Mutating a minibinder against the methyltransferase RlmB

The binder covers a mostly helical surface of RlmB, the 23S rRNA (guanosine-2'-O)-methyltransferase from Actinomycetota. One target helix presents two valines and a tyrosine, with a tryptophan, a long loop and several arginines nearby.

Target sequence: MGGPRRRRRLRARPEVTREQIYGRRPVREALRGPREVLELWVTERALNAEPWLREPGLGTRSRVKAERDLTEAAGTRDHQGVLAWAEPYRYADAYELAGGDSPLLVCLDQVTDPQNLGAVARTAEAAGATGVVVPAHNAARVTPAVVRASAGAIEHLPVAVVKNMARYLAEVKGPHLWAWAATGDADTPLWQADLTGGIALVLGAEGKGVRPLVRRTCDASVSIPLAGEVESLNVSVAAGVLLYEARRQRNGG

Starting binder, 67 residues: FFKNADEAYPIEDSYTPLEKAQGEFLQALAKNYTLGGKAWEKFLKEELKKLEKAYEEAARKKAEENN

Computed backbone of the complex, before any changes:
């Protein structure tokens, strides 16, 4: 939390960088989450359709606008009649996430599609993951498109960025946190994997999987029992299988 | 946090059949992961089998489009 910016003024430019959030559920979740939502634009159709947009606390921050105004401002039609500006997304510290009690992390290796990052974030949040870790390069970041794809789940989920995934895993793995690579050719099928302690679940890009160095850095590999081609499984589906199996095991299952 | 599986894994009318199958799969996992170990294993295998059919259908349709 930084101090206020006081030196700007008469040139009528924002003192704070703002990020757009668009979509009904993404904006609702941003309003319920930790980052400050500064302004909303809503269409009459969205206002009529969504009772939460008529709650008294929003009136001072919201303006009714035409559909085309939202489309022009967002650069997409995928706003569902709701557009907001908020403070920038605040990334978590990846080493703090790994240092907690029995962490359940999802680490993504070269997932570049915003739809996939958003879907993984939605799955991770719903399944109670500690957070998602992405590399600084060759990976999607938390953008308006990613927030939209997450249905706003990313507003409640820690996401951290690391410079190098293999180095990160090497530094944080240990007796209290095992790194598991999800691969189609793993020797350990899901039913034999012990996911009850602190773990990092490492998933790669669809079709390409986890890079060899990242995989070799993990403590173990796990496979999902499919009859077909596991490497074509959507990364969010793979994350869901692994996370809910881990949750089942942690519930004493 | 999402309060139920339908909110966590929404299924939109614009989704492809595969995307709908993926959403339904995740909804089913969220609703059932507290089953006992044998029941959960049977459930997951059945749901994965359904999802594999959706993947096979999507792959077949993509092959038709490339002709």
């Amino acid at each position: 939390m930084g101090g206020p910016r006081r030196r700007r003024r008469l040139r009528a430019r924002p003192e704070v960088t703002r990020e757009q959030i668009y979509g009904r559920r993404p904006v609702r979740e941003a309003l319920r989450g930790p980052r400050e939502v500064l302004e909303l634009w809503v269409t009459e159709r969205a206002l009529n359709a969504e009772p939460w947009l008529r709650e008294p606390g929003l009136g001072t921050r919201s303006r009714v606008k035409a559909e085309r105004d939202l489309t022009e401002a967002a650069g997409t039609r995928d706003h569902q009649g709701v557009l907001a500006w908020a403070e920038p997304y605040r990334y978590a510290d990846a080493y703090e996430l790994a240092g907690g009690d029995s962490p359940l992390l999802v680490c993504l290796d070269q997932v570049t599609d915003p739809q996939n990052l958003g879907a993984v974030a939605r799955t991770a949040e719903a399944a109670g993951a500690t957070g998602v870790v992405v590399p600084a390069h060759n990976a999607a970041r938390v953008t308006p498109a990613v927030v939209r794809a997450s249905a706003g789940a990313i507003e409640h989920l820690p996401v951290a960025v690391v410079k190098n995934m293999a180095r990160y895993l090497a530094e944080v793995k240990g007796p209290h946190l095992w790194a598991w690579a999800a691969t189609g050719d793993a020797d350990t099928p899901l039913w034999q994997a012990d996911l009850t302690g602190g773990i990092a679940l490492v998933l790669g890009a669809e079709g390409k999987g986890v890079r060899p160095l990242v995989r070799r850095t993990c403590d173990a590999s796990v496979s999902i029992p499919l009859a077909g081609e596991v490497e074509s499984l959507n990364v969010s589906v793979a994350a869901g299988v692994l996370l809910y199996e881990a949750r089942r095991q942690r519930n004493g299952g | 946090f999402f309060k139920n599986a339908d909110e966590a894994y929404p299924i939109e009318d614009s989704y492809t059949p595969l995307e709908k199958a993926q959403g339904e799969f995740l909804q089913a996992l969220a609703k059932n992961y507290t089953l006992g170990g044998k029941a959960w294993e049977k459930f997951l295998k059945e749901e994965l089998k359904k999802l594999e059919k959706a993947y096979e259908e999507a792959a077949r349709k993509k092959a038709e489009e490339n002709n």

The binder lays two helices and their connecting loop across target V237, V241 and Y244, while its N-terminal loop reaches target R25 and R148. All structures and outcomes here are computed predictions, and none comes from an experiment. Each variant is built on the template, meaning the best design so far, and compared with it. Residues belong to the binder unless marked as the target's.

1. The first variant combines E7→W, L35→E, E52→V and Y55→F. E7 forms a salt bridge with target R25, and L35 grazes target R248. In the second helix, E52 hydrogen-bonds to the backbone of target A227 and G228, and Y55 to that of target N234. With these mutations, the modelled complex appears less stable than the template. The binder shifts: W7 lies against target R25 and A151–A153, E35 loses contact, V52 makes only glancing contact, and F55 rests on target N234 and V237. The new packing may not repay the lost polar bonds, though no single mutation can be blamed.

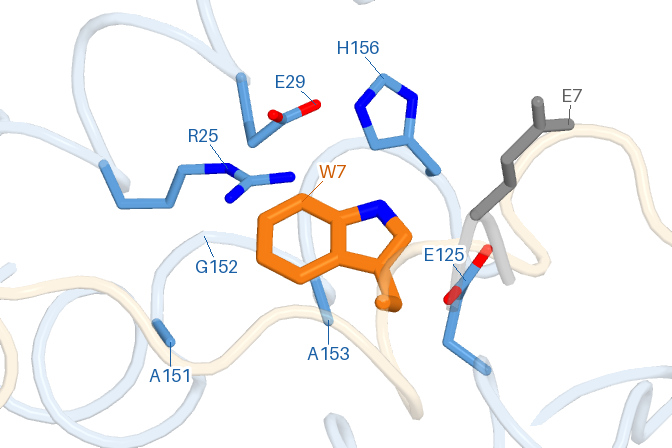
E7→W near target R25, E29, E125 and A151–A153, with the old binder laid onto the new pose (old side chain gray, new orange, target residues blue). In every panel, a dashed line is a polar contact in that particular model; the text counts only contacts that most of the models share.

2. Next come F2→Y, F25→R, A30→L and L35→E. F2 lies against target R25 and A153, and L35 is peripheral. In the first helix, F25 covers target V237 and V241, and A30 meets target Y244. This variant's predicted grip is far looser than before. No reliable pose emerges, so its contacts cannot be read, but placing a charged arginine against two valines is one plausible cost.

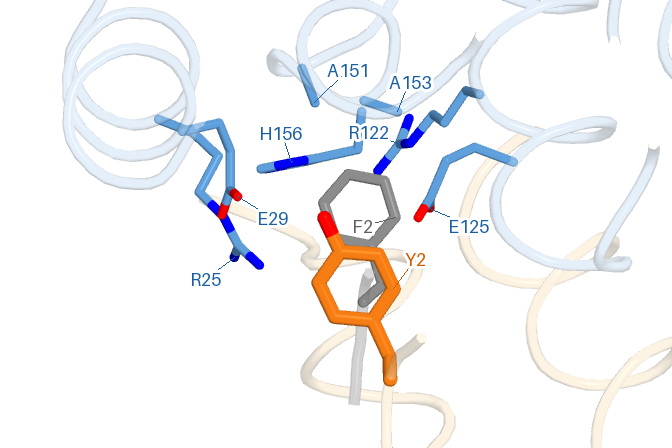
F2→Y, shown with target R25, E125, A153 and H156.

3. Q22→E changes a first-helix residue resting on target V237. Predicted binding improves, and this variant becomes the template. E22 keeps the same contact, while E7 trades its salt bridge to target R25 for a backbone hydrogen bond and L48 leaves target L226. These contacts do not explain the gain.

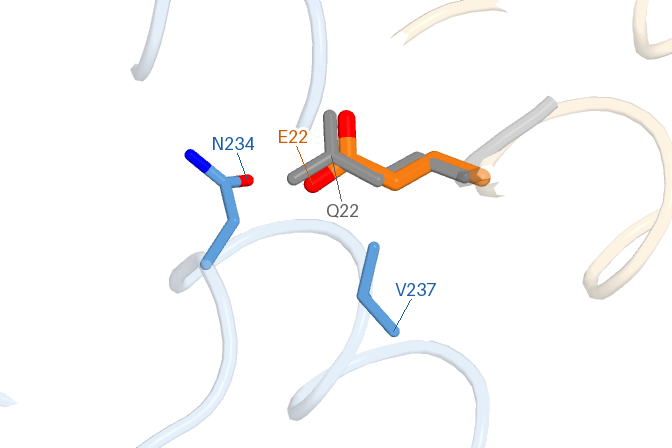
Q22→E beside target N234 and V237.

4. L26→M alters a first-helix residue that skims target T123, V237, G240 and Y244. Taken on its own, the mutation appears neutral for predicted binding and is not kept. Methionine settles against target G240 and Y244, but the cost of ordering a flexible side chain may offset the closer fit.

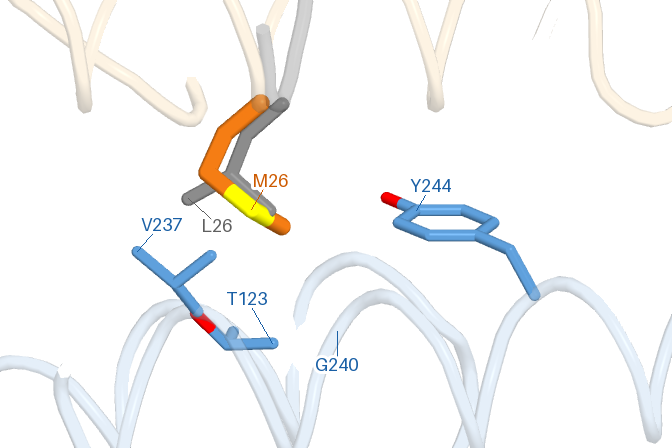
L26→M among target T123, V237, G240 and Y244.

5. Y33→D replaces a tyrosine in the connecting loop that lies against target Y244 and R247 and hydrogen-bonds to the latter. Carrying it, the modelled complex appears far less stable than the template. D33 forms a salt bridge with target R247 but gives up the ring's packing, and contacts along the second helix rearrange. A charge pair is apparently a poor substitute for that aromatic surface.

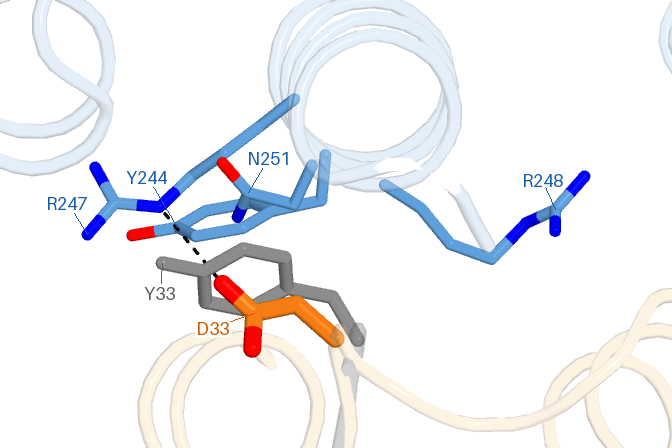
Y33→D near target Y244, R247 and R248.

6. Y33→I comes with L48→I, E52→L and E56→T. Y33 sits on target Y244 and R247, and L48 on target I224. E52 meets target L226 and V230 while bonding to that loop's backbone, and E56 brushes the same loop. The predicted grip is far looser than the template's. I33 touches target Y244 and R248 without a hydrogen bond, I48 and L52 hardly reach the target, and T56 has no lasting contact. Losing Y33 may account for much of this, given variant 5, though the other mutations could contribute.

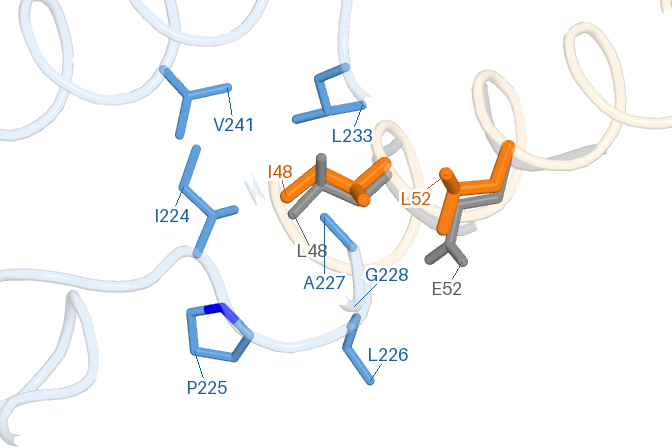
E52→L and L48→I along target I224–G228 and L233.

7. This variant combines E7→D, G23→L, G37→P and E41→K. E7 has a backbone hydrogen bond to target R25, and G23 has no stable partner. In the second helix, G37 bonds backbone to backbone with target G253, and E41 leans on target W191. Predicted binding improves, and all four mutations join Q22→E in the template. D7 adds a salt bridge to target R25, L23 grazes target R122, P37 rests against target G253, and K41 stays on target W191. Y9 and P10 also gain contacts, with target R122 and A151 respectively. A better-seated N-terminal loop or a stiffer helix start could be responsible, but the effects cannot be separated.

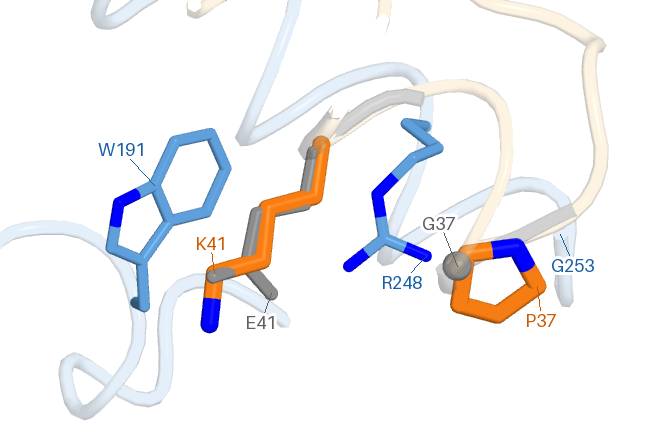
G37→P and E41→K with target W191, R248 and G253.

8. K45→E reverses the charge of a second-helix residue lying on target W191. By itself it appears neutral for computed binding, so the template stands. E45 hydrogen-bonds to that tryptophan, perhaps exchanging one modest interaction for another.

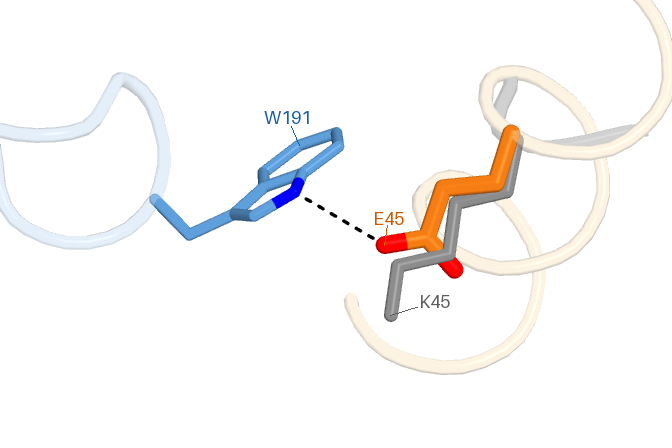
K45→E beside target W191.

9. E52→R replaces the glutamate that touches target L226 and V230 and bonds to the backbone of target A227 and G228. The modelled complex appears about as stable as the template, which keeps E52. R52 bonds to the backbone of target L226 and A227. Backbone offers both donors and acceptors, which may let either charge fit.

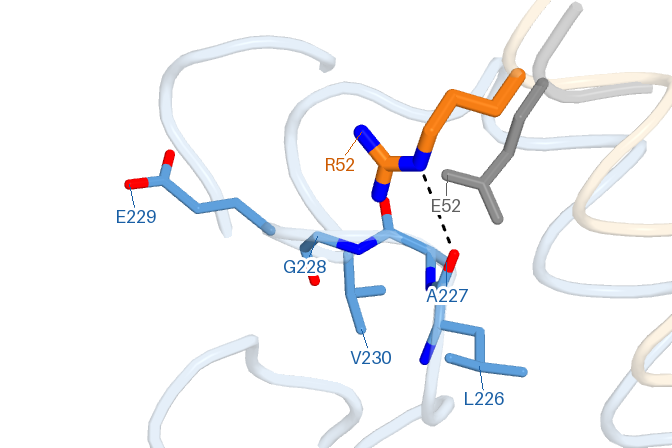
E52→R against target loop residues L226–V230.

10. F25→V shrinks the first-helix side chain covering target V237 and V241. The predicted grip is looser than before. V25 makes no lasting contact, probably because it is too short to reach this hydrophobic patch.

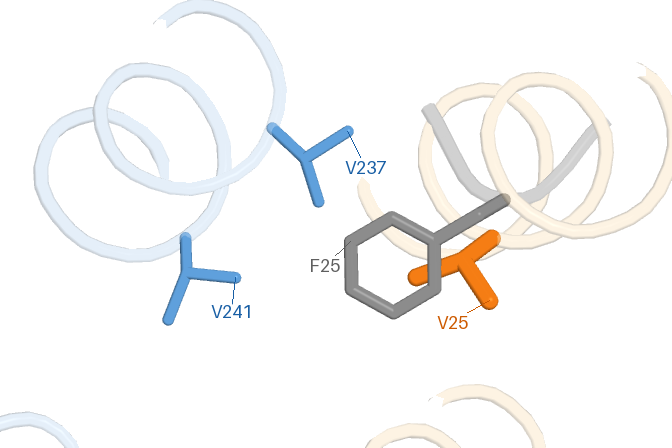
F25→V opposite target V237 and V241.

11. E52→D shortens the side chain that bonds to the backbone of target A227 and G228. Predicted binding holds steady, and the template is unchanged. D52 has no persistent contact with the target, which suggests that the hydrogen bonds at this position add little overall.

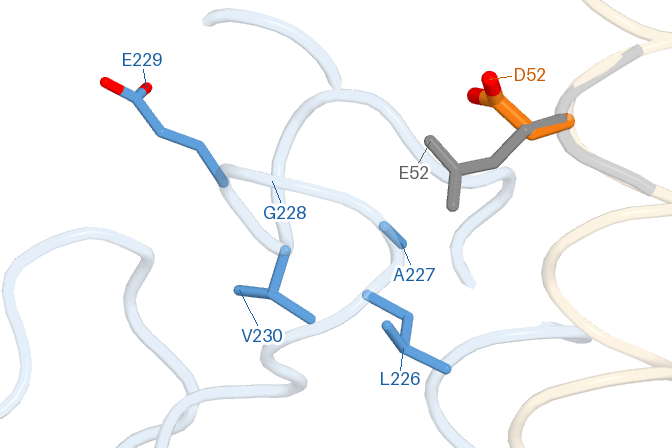
E52→D near target loop residues L226–V230.

12. L23→M, K41→A, Y55→F and E56→M come together. L23 and E56 only brush the target, and K41 lies on target W191. Y55 contacts target V230 and L233 and bonds to the backbone of target N234. Taken together, the mutations are predicted to disfavor binding. A41 still touches target W191, neither methionine finds a partner, F55 merely grazes target S232, and the N-terminal loop rearranges. The missing tyrosine hydroxyl is a suspect, as variant 1 also lacks it, but Y55→F is never tested alone.

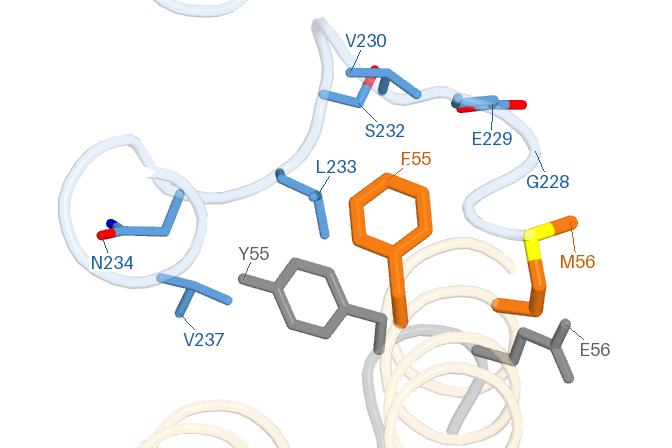
Y55→F and E56→M with target G228–V230 and S232–N234.

13. L35→Q puts a polar group in the connecting loop, where leucine just reaches target R248. The modelled complex appears as stable as the template, and the mutation is not kept. Q35 makes the same marginal contact, so hydrophobicity seems unimportant here.

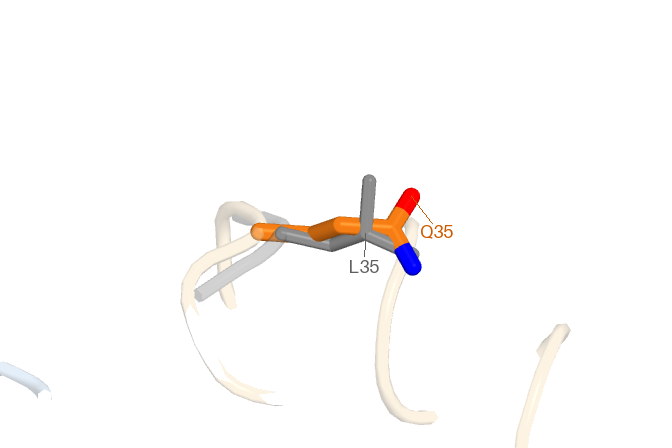
L35→Q, with no target residue close enough to draw.

14. L35→A trims the same leucine at the fringe of target R248. The predicted grip is no tighter or looser than before, and L35 stays. Alanine also grazes that arginine, suggesting that size matters little here either.

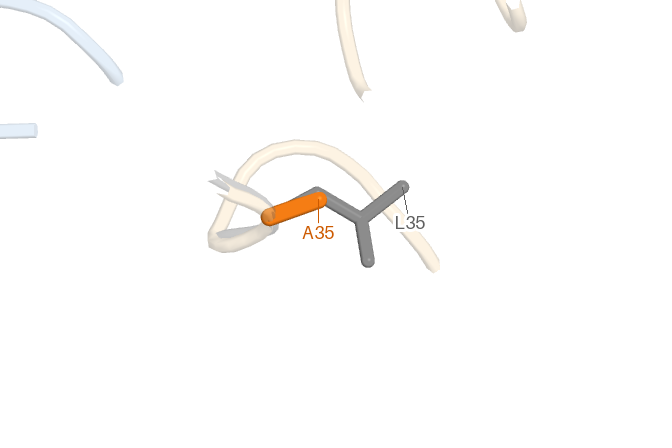
L35→A, with no target residue near enough to show.

15. Y15→F removes a hydroxyl from an N-terminal loop residue that lightly touches target R122. Predicted binding is steady, and the template keeps Y15. F15 has no stable contact, consistent with a position outside the main interface.

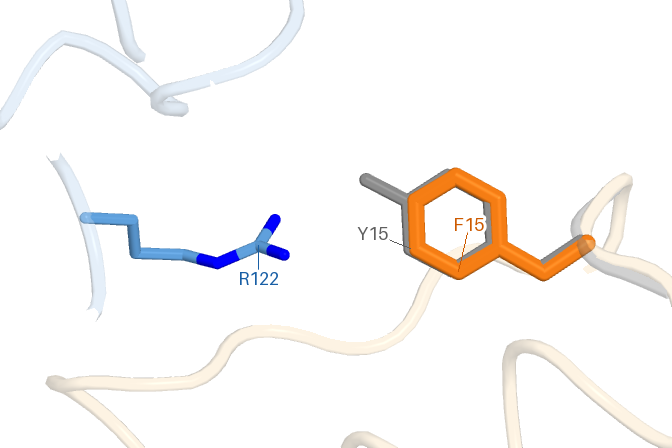
Y15→F near target R122.

The best design is variant 7, which carries E7→D, Q22→E, G23→L, G37→P and E41→K. It is predicted to bind far better than the starting design, and its interface is modelled with confidence.

Final binder: FFKNADDAYPIEDSYTPLEKAELEFLQALAKNYTLGPKAWKKFLKEELKKLEKAYEEAARKKAEENN

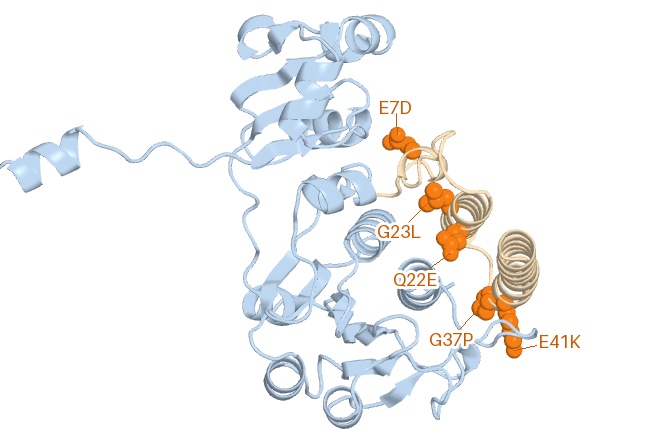
The whole final complex, with the target pale blue, the binder pale orange and side chains that differ from the start as orange spheres.

The predictions favor a binder that covers target V237, V241 and Y244 with large hydrophobic and aromatic side chains. The evidence is clearest for F25 and Y33, where single mutations weaken predicted binding. Y9, L29 and W40 complete this core in the model, though they are never varied. Along the second helix, residues 41, 44 and 45 lie on target W191, L48 meets target I224, and position 55 probably prefers a tyrosine that can bond to the target backbone.

Around that core, the predictions favor glutamate at 22 and, as a group, D7, L23, P37 and K41, with the aspartate pairing with target R25. Positions 15, 26, 35, 45 and 52 tolerate the single mutations tried, without gain. The changes to avoid are those that replace the rings at 25 and 33 with smaller or charged side chains, even when a salt bridge is on offer.